# Mutating a nanobody against a pyridoxamine 5'-phosphate oxidase N-terminal domain-containing protein

The target, a pyridoxamine 5'-phosphate oxidase N-terminal domain-containing protein from Chloroflexota: MAKMNAREMATFLEGSHIANLVTLYPDGTPHIAPIWYEFRENMFLMFTPSNSRKLQNLAIDNRASISIASYDEPYRYVVAEGYISLDEQSFEAIGLRIATRYRGSQKGEAFVNQLRDEYKMVTLMLSPERLITYKAA

The starting nanobody, numbered sequentially along its chain: QVQLVESGGGLVQAGGSLRLSCAASGSIFNVLNSGWYRQAPGKQRELVATIFSGGSTIYADSVKGRFTISRDNAKNTVYLQMNSLKPEDTAVYYCRHQIKEGRRVKFYWGQGTQVTVSS

Predicted complex (target, then binder):
Amino acid sequence: MAKMNAREMATFLEGSHIANLVTLYPDGTPHIAPIWYEFRENMFLMFTPSNSRKLQNLAIDNRASISIASYDEPYRYVVAEGYISLDEQSFEAIGLRIATRYRGSQKGEAFVNQLRDEYKMVTLMLSPERLITYKAA
Amino acid sequence: QVQLVESGGGLVQAGGSLRLSCAASGSIFNVLNSGWYRQAPGKQRELVATIFSGGSTIYADSVKGRFTISRDNAKNTVYLQMNSLKPEDTAVYYCRHQIKEGRRVKFYWGQGTQVTVSS
């Protein structure tokens, strides 16, 4: 099994992949949802509306896992297991950086403005306790 | 072994206030979050408020603006300040900690304290 070193992992995570975030329902059933992310300072940054299922789950159990895989060759993935903390103050800055990376600056700004106008947004910060990486030979 | 003990419940008139406390009877480490839950007769237990280790908080819609969860790290105690109480707040209130013990996550519950709000 080939693993990525820290530099390879950071480079891979700079890509605009669609992540899958796993949270736990109150009964322990997994909930999985696609999400945009930014890997920065050894944390995975994300955002969600304050009324989302993700946030309801995290209010009870802040364990989470994130899976990020390439769709095309060369096949690579990162799985991070850890705990999520919330940040209600940083959506504007973090949301704009993430959305710009996925949509470009014009469409990204428009998206952030729409979310701010429609929802109360919360930033999620996943601190990895365990990382599992893979790269195809 | 960790036991959580709630205190501060009782009978109060509508519009009144109570402050609940949750103290641990043993050493606790690696608390991931702490929360207050309540169960009214004939109803399922519901989340009231959570405070995460980093200090951020989440509230049920039914209590937002009226209840405040807080933590005193020096006393290792979690509080619920309940203001503008209504009869529908009548329930047994439970403290809960989610604690990381090695690779396991454990939930520790208190035995509950009754809050009764008369109209």
């Amino acid at each position: 099994m080939a693993k990525m070193n820290a530099r390879e992992m950071a480079t891979f995570l700079e890509g605009s992949h669609i992540a899958n975030l796993v949270t736990l329902y109150p009964d322990g059933t997994p909930h999985i949802a696609p999400i945009w992310y930014e890997f920065r300072e050894n944390m995975f940054l994300m955002f969600t509306p304050s009324n989302s299922r993700k946030l309801q789950n995290l209010a009870i159990d802040n364990r989470a896992s994130i899976s990020i895989a390439s769709y095309d060759e060369p096949y690579r993935y990162v799985v991070a297991e850890g705990y999520i903390s919330l940040d209600e103050q940083s959506f504007e800055a973090i949301g704009l950086r993430i959305a710009t990376r996925y949509r470009g600056s014009q469409k990204g700004e428009a998206f952030v403005n729409q979310l701010r106008d429609e929802y109360k947004m919360v930033t999620l910060m996943l601190s990895p306790e365990r990382l599992i990486t893979y790269k195809a030979a | 072994q960790v036991q959580l003990v709630e205190s501060g419940g009782g009978l109060v008139q509508a519009g009144g206030s109570l402050r609940l406390s949750c103290a641990a009877s043993g050493s606790i480490f690696n608390v991931l979050n702490s929360g207050w839950y309540r169960q009214a007769p004939g109803k399922q237990r519901e989340l009231v408020a959570t405070i995460f280790s980093g200090g951020s908080t989440i509230y049920a819609d039914s209590v937002k603006g009226r209840f405040t969860i807080s933590r005193d790290n020096a006393k290792n105690t979690v509080y619920l300040q309940m203001n503008s109480l209504k009869p529908e707040d009548t329930a047994v209130y439970y403290c809960r900690h989610q604690i990381k013990e090695g690779r396991r996550v454990k939930f520790y519950w208190g035995q509950g304290t009754q809050v009764t709000v008369s109209s």

All structures and binding effects here are model predictions, and experiments might show something different.

## Gln98His

Gln98His, in the binder's CDR3, is predicted to impair binding severely. Gln98 packs against the target's Asp61 and hydrogen bonds to it, whereas the mutant cannot be placed reliably. A rigid ring may be unable to reproduce the flexible amide's geometry.

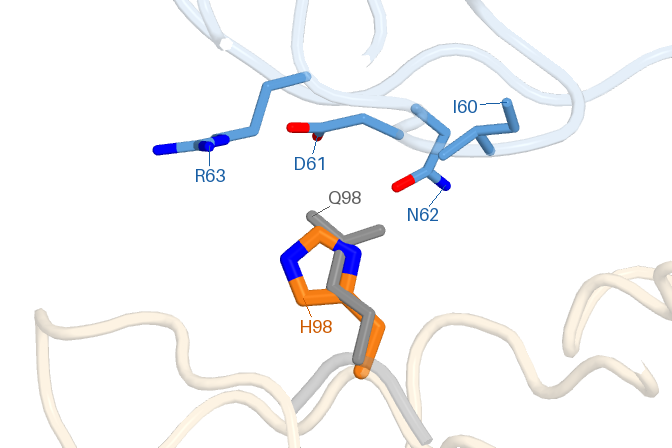
Gln98His overlaid on the parent pose near target Ile60 to Arg63, with the old side chain gray, the new one orange and target residues blue. Dashes in these pictures mark polar contacts in a single prediction; the text goes by what most predictions agree on, which may be fewer bonds.

## Val105Ser

Val105Ser is predicted to improve binding. In CDR3, Val105 rests against the target's Arg63. Serine packs on target Tyr83 instead, and backbone hydrogen bonds link binder residues 103 to 105 with that tyrosine. A small polar side chain may let the loop settle against this strand. The mutant becomes the parent sequence.

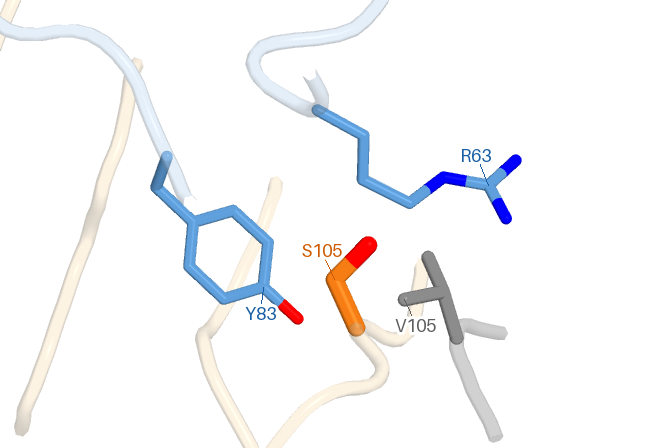
Val105Ser with target Arg63 and Tyr83.

## Lys100Thr

With Lys100Thr, affinity is expected to fall sharply. CDR3's Lys100 lies against the target's Tyr83 and forms a salt bridge with Glu129. Short, uncharged threonine only grazes Tyr83, and the backbone hydrogen bonds from binder residues 104 and 105 disappear. Lysine's reach probably helps hold the loop in place.

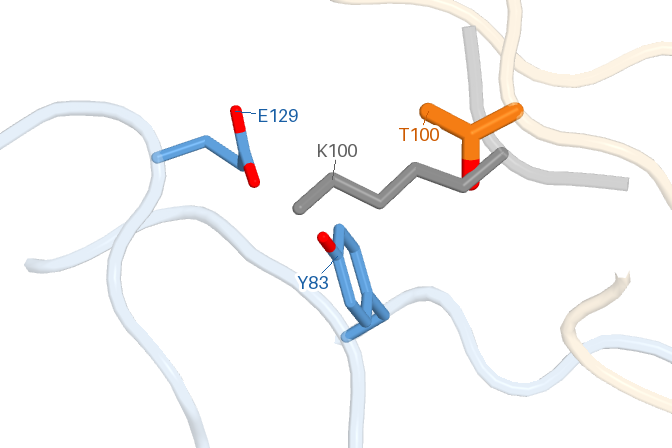
Lys100Thr with target Tyr83 and Glu129.

## Asn33Gln and Phe107Leu

Together, Asn33Gln and Phe107Leu come out far behind in the prediction. In the parent, CDR1's Asn33 hydrogen bonds to the target's Asn62, and CDR3's Phe107 packs on Asp61. The mutant has no dependable pose, so the effects of the longer amide and the lost ring cannot be separated.

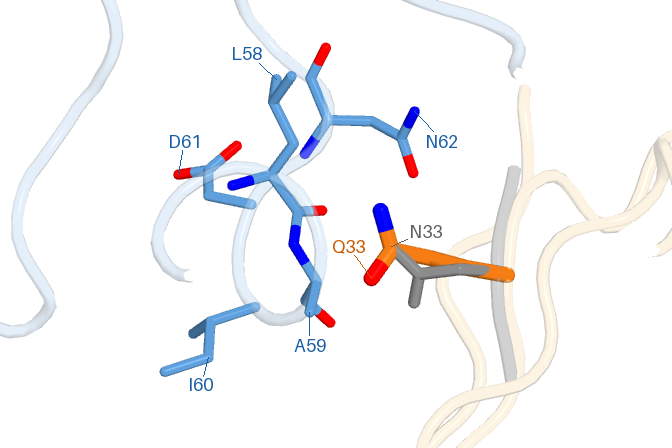
Asn33Gln overlaid on the parent pose near target Leu58 to Asn62.

## Gln98Asp and Lys100Arg

Combining Gln98Asp with Lys100Arg is expected to reduce affinity greatly. The binder shifts to another pose, where Asp98 lacks glutamine's hydrogen bonds to target Asp61 and Asn62. Arg100 leaves Tyr83 and Glu129 and merely brushes Ser85, Met125 and Ser127. Repulsion between Asp98 and Asp61 is plausible, but either mutation could be responsible.

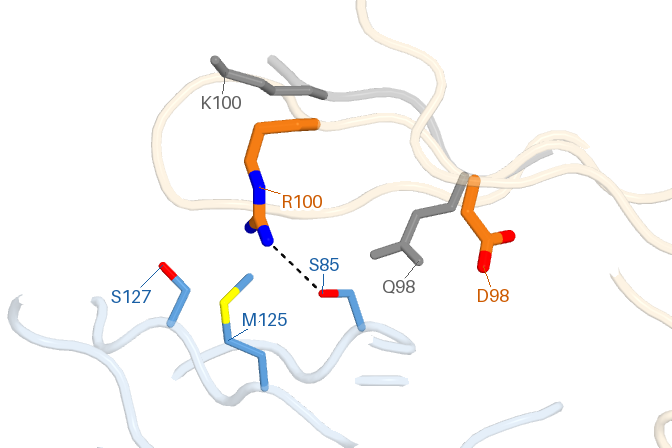
Gln98Asp and Lys100Arg, with the parent overlaid on the mutant pose, near target Ser85, Met125 and Ser127.

## Thr50Ser and Phe52Gly

The CDR2 pair Thr50Ser and Phe52Gly is predicted to impair binding badly. Thr50 packs on the target's Ala59 and hydrogen bonds to its backbone, while Phe52 covers Leu58, Ala59, Asn62 and Leu86. No convincing pose emerges for the mutant. Removing the ring likely empties a largely hydrophobic patch, though threonine's lost methyl may also matter.

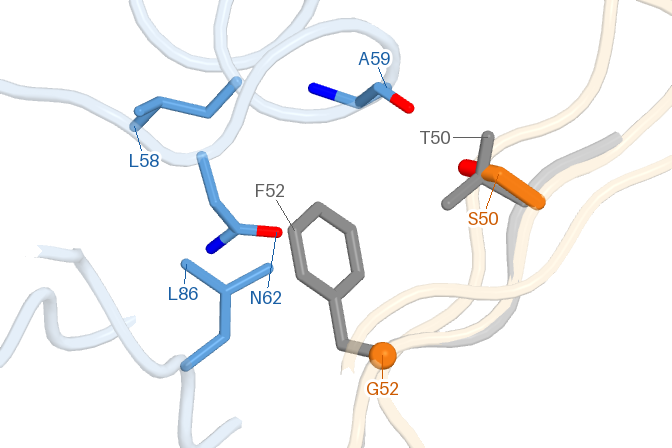
Thr50Ser and Phe52Gly overlaid on the parent pose near target Leu58, Ala59, Asn62 and Leu86.

## Arg96Pro

Arg96Pro falls far behind in the prediction. At the base of CDR3, Arg96 hydrogen bonds to the backbone of the target's Ile60. Proline makes no lasting contact, and the pose changes. It cannot donate that bond and may also distort the binder's own backbone.

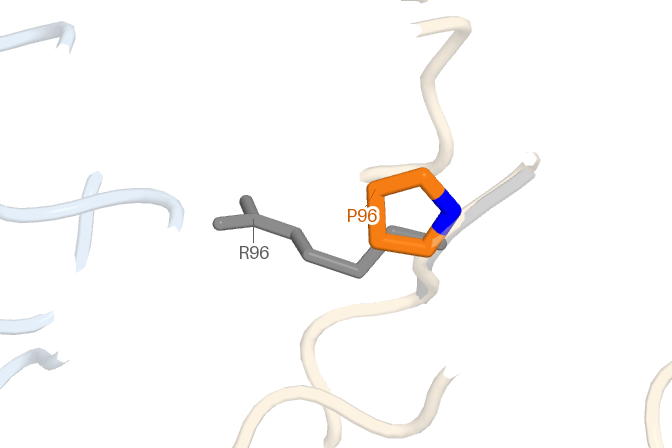
Arg96Pro, with the parent overlaid on the mutant pose and no target residue near enough to draw.

## Asn33Ile

Asn33Ile is expected to enhance affinity. The CDR1 residue trades its hydrogen bond to the target's Asn62 for packing against both Ile60 and Asn62. Backbone hydrogen bonds from binder residues 104 and 105 to Tyr83 are lost, so the new nonpolar contact seems to outweigh these polar ones. This mutant is now the parent sequence.

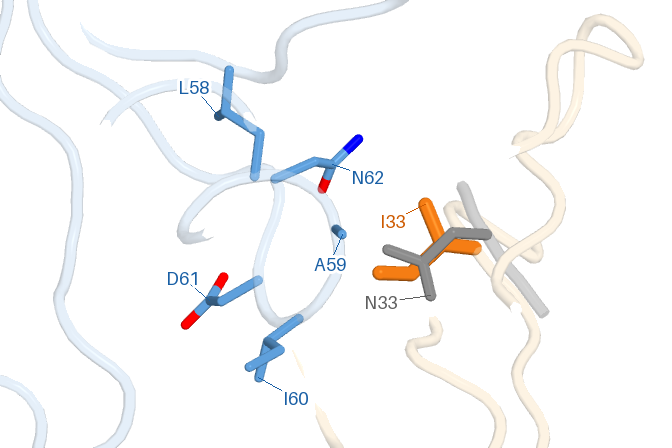
Asn33Ile with target Leu58 to Asn62.

## Gln98Lys

Gln98Lys is predicted to impair binding. Lysine forms a salt bridge with glutamine's former partner, target Asp61, and hydrogen bonds to Asn62, but it brings positive charge close to Arg63. Binder Ile33 also loses contact with Ile60, and Lys100 with Tyr83. A neutral amide may suit this loop of mixed charge better.

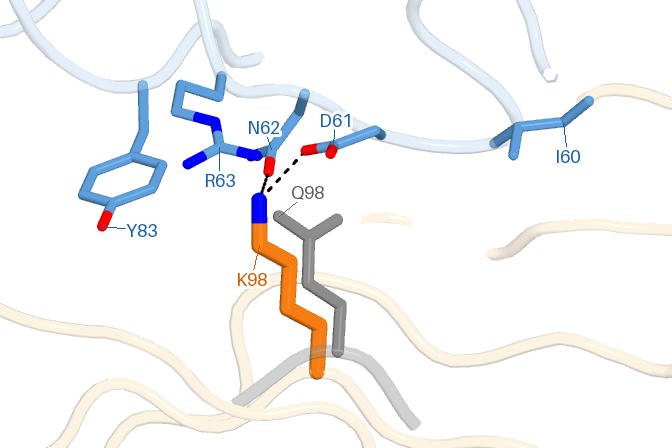
Gln98Lys with target Asp61, Asn62, Arg63 and Tyr83.

## Ile33Val

Shortening the binder's side chain by Ile33Val is expected to reduce affinity. Valine still touches the target's Asn62 but no longer reaches Ile60. That single missing carbon supports the inference that packing on Ile60 is what makes isoleucine useful.

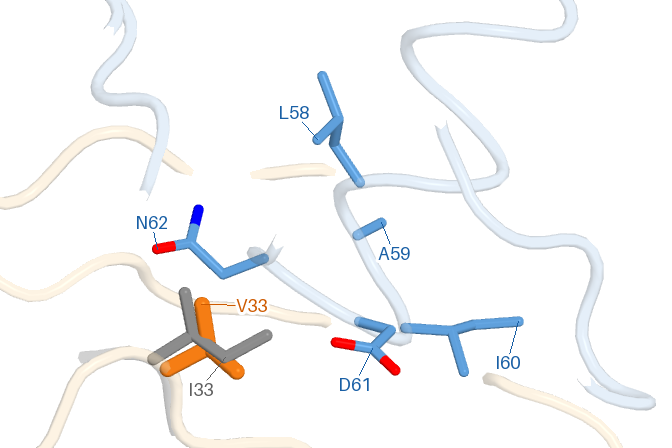
Ile33Val with target Leu58 to Asn62.

## Ile33Glu and Ile58Leu

The prediction puts Ile33Glu with Ile58Leu far behind. In the parent, Ile33 packs on target Ile60 and Asn62, and CDR2's Ile58 on Leu55 and Ala59. The mutant's placement is uncertain. A carboxylate beside Ile60 and Asp61 is probably unfavorable, but leucine's different branching could contribute.

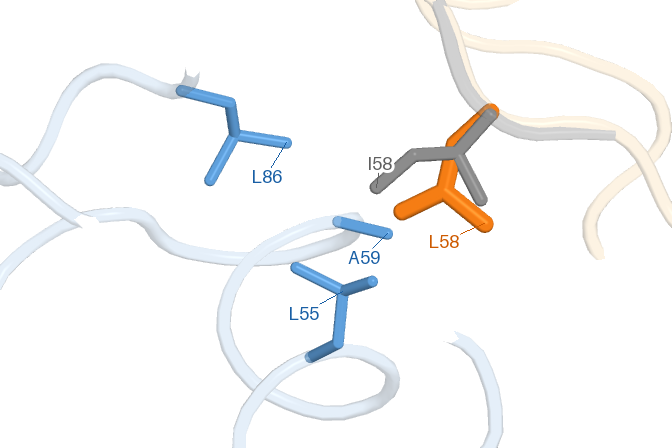
Ile58Leu overlaid on the parent pose near target Leu55, Ala59 and Leu86.

## Leu32Phe

Leu32Phe, in CDR1, comes out behind in the prediction. The ring touches the same target residues as leucine, Asn62 and Tyr83, while neighboring Ile33 moves from Ile60 to Asp61. The extra bulk may push that isoleucine off its hydrophobic partner.

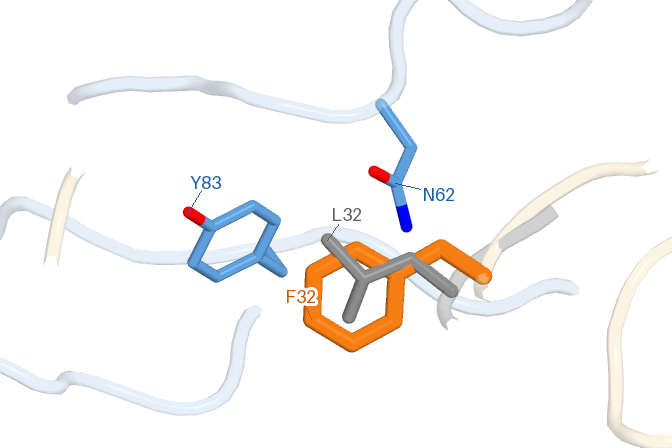
Leu32Phe with target Asn62 and Tyr83.

## Thr50Arg and Ser56Arg

Introducing Thr50Arg and Ser56Arg is expected to reduce affinity drastically. These small CDR2 residues pack on the target's Ala59 and Leu86, respectively, and hydrogen bond to their backbones. With arginines, no trustworthy pose is found. Long, charged side chains may crowd this nonpolar surface, though neither is tested alone.

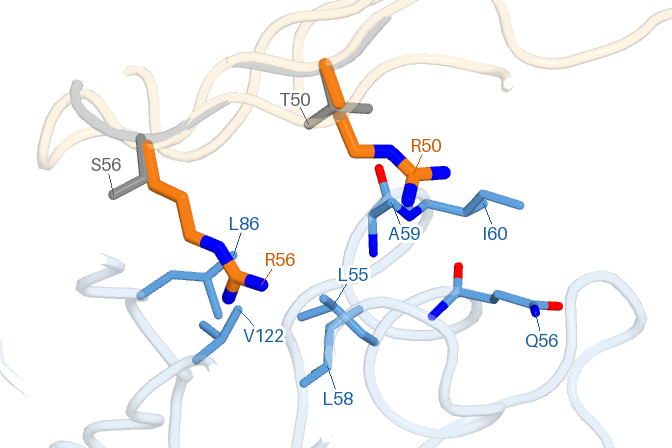
Thr50Arg and Ser56Arg overlaid on the parent pose near target Leu55, Ala59, Leu86 and Val122.

## Ser105Thr

Ser105Thr leaves predicted binding essentially unchanged. Where serine packs on the target's Tyr83, threonine hydrogen bonds to it and leans on Arg63. Either small hydroxyl side chain seems acceptable, and the parent sequence keeps serine.

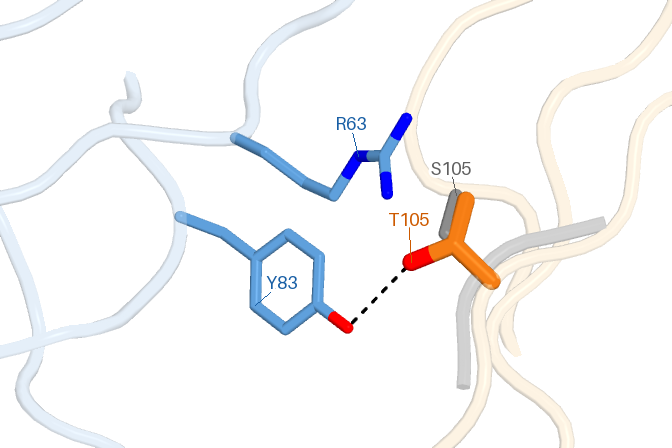
Ser105Thr with target Arg63 and Tyr83.

## Leu32Ala and Ser56Tyr

Leu32Ala and Ser56Tyr together are predicted to improve binding. Ala32 gives up the target's Asn62 but stays on Tyr83. Tyr56 loses serine's hydrogen bond to the Leu86 backbone, yet packs across Leu86, Glu88 and Val122 and hydrogen bonds to Glu88.

CDR3 adjusts too: Gly102 and Arg104 gain backbone hydrogen bonds with target Tyr83, and Arg103 forms a salt bridge with Glu81, while Lys100 loses its bridge to Glu129. Both broader coverage at 56 and reduced bulk at 32 could help, and both mutations pass into the parent sequence.

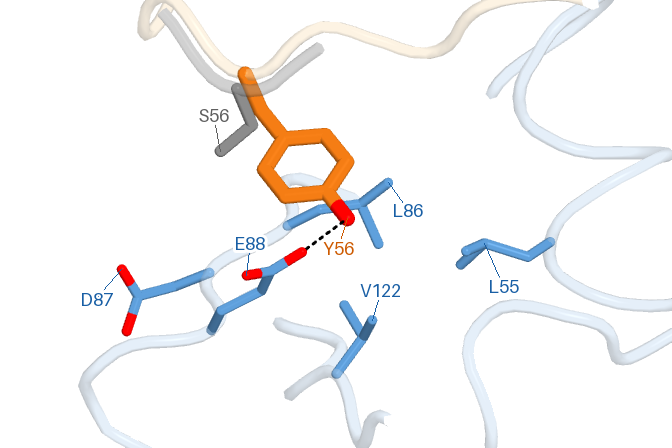
Ser56Tyr with target Leu86, Glu88 and Val122.

## Phe52Trp and Ser105Lys

Pairing Phe52Trp with Ser105Lys is predicted to impair binding heavily. Tryptophan keeps phenylalanine's target contacts and adds Ala59, but binder Thr50 loses its hydrogen bond there and Ile33 leaves Ile60. Lys105 lacks serine's hydrogen bond to Tyr83 and places like charge against Arg63. Crowding, repulsion or both may outweigh the restored salt bridge between Lys100 and Glu129.

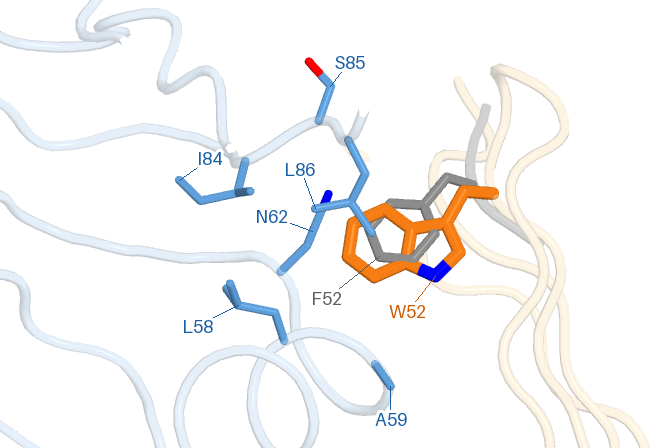
Phe52Trp with target Leu58, Ala59, Asn62 and Leu86.

## Thr50Leu and Gly102Ser

Thr50Leu with Gly102Ser ends up far behind in the prediction, with no well-defined pose. Leucine cannot make threonine's hydrogen bond to the target's Ala59 backbone. Serine may restrict the CDR3 shape that allows Gly102 its backbone hydrogen bond with Tyr83. Their separate effects are unknown.

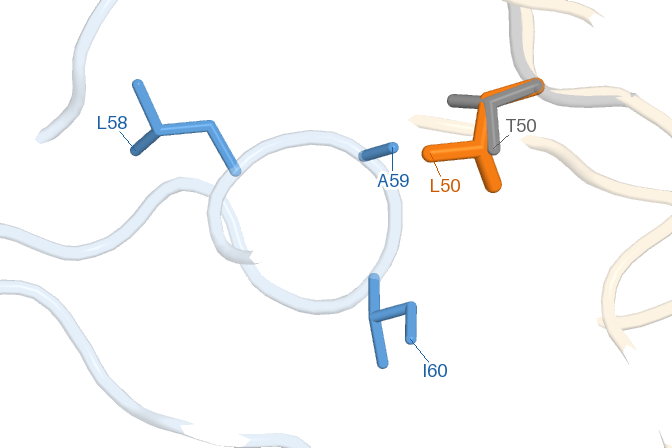
Thr50Leu overlaid on the parent pose near target Leu58, Ala59 and Ile60.

## What the target wants from a binder

The best design carries Leu32Ala, Asn33Ile, Ser56Tyr and Val105Ser. It has a confidently modelled interface and comes out far ahead of the starting nanobody in the prediction.

Its sequence: QVQLVESGGGLVQAGGSLRLSCAASGSIFNVAISGWYRQAPGKQRELVATIFSGGYTIYADSVKGRFTISRDNAKNTVYLQMNSLKPEDTAVYYCRHQIKEGRRSKFYWGQGTQVTVSS

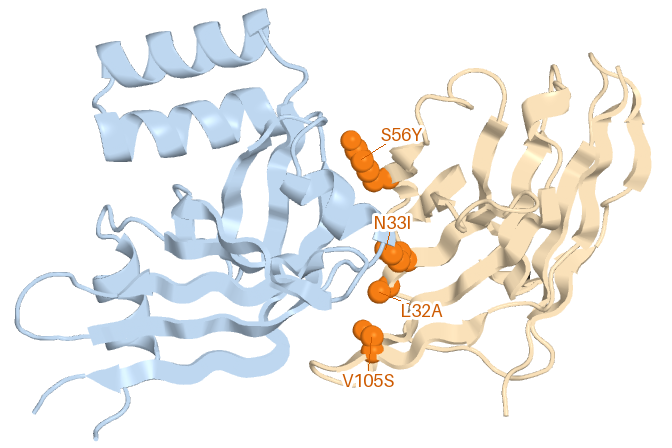
The final complex, with the target pale blue, the binder pale orange and the mutated side chains as orange spheres.

The predictions favor nonpolar cover over the target's Leu58 to Ile60 and Leu86. On the binder, that means isoleucine at 33 to reach Ile60, phenylalanine at 52, and tyrosine at 56 extending to Glu88 and Val122, alongside a small residue at 32. Support for 32, 52 and 56 comes largely from paired mutations.

They also favor well-placed hydrogen bonds from binder Thr50 and Arg96 to the backbones of Ala59 and Ile60, and from neutral Gln98 to Asp61 and Asn62. Threonine is replaced only in pairs, so its role is less certain. Around target Tyr83, the preferred CDR3 keeps lysine at 100, serine or threonine at 105, and backbone hydrogen bonds from residues 102 and 104.

The models disfavor added bulk at binder position 32, shorter side chains at 33 or 100, proline at 96, histidine at 98 and lysine near the target's Arg63. A new salt bridge appears to be poor compensation when it disturbs the neighboring packing.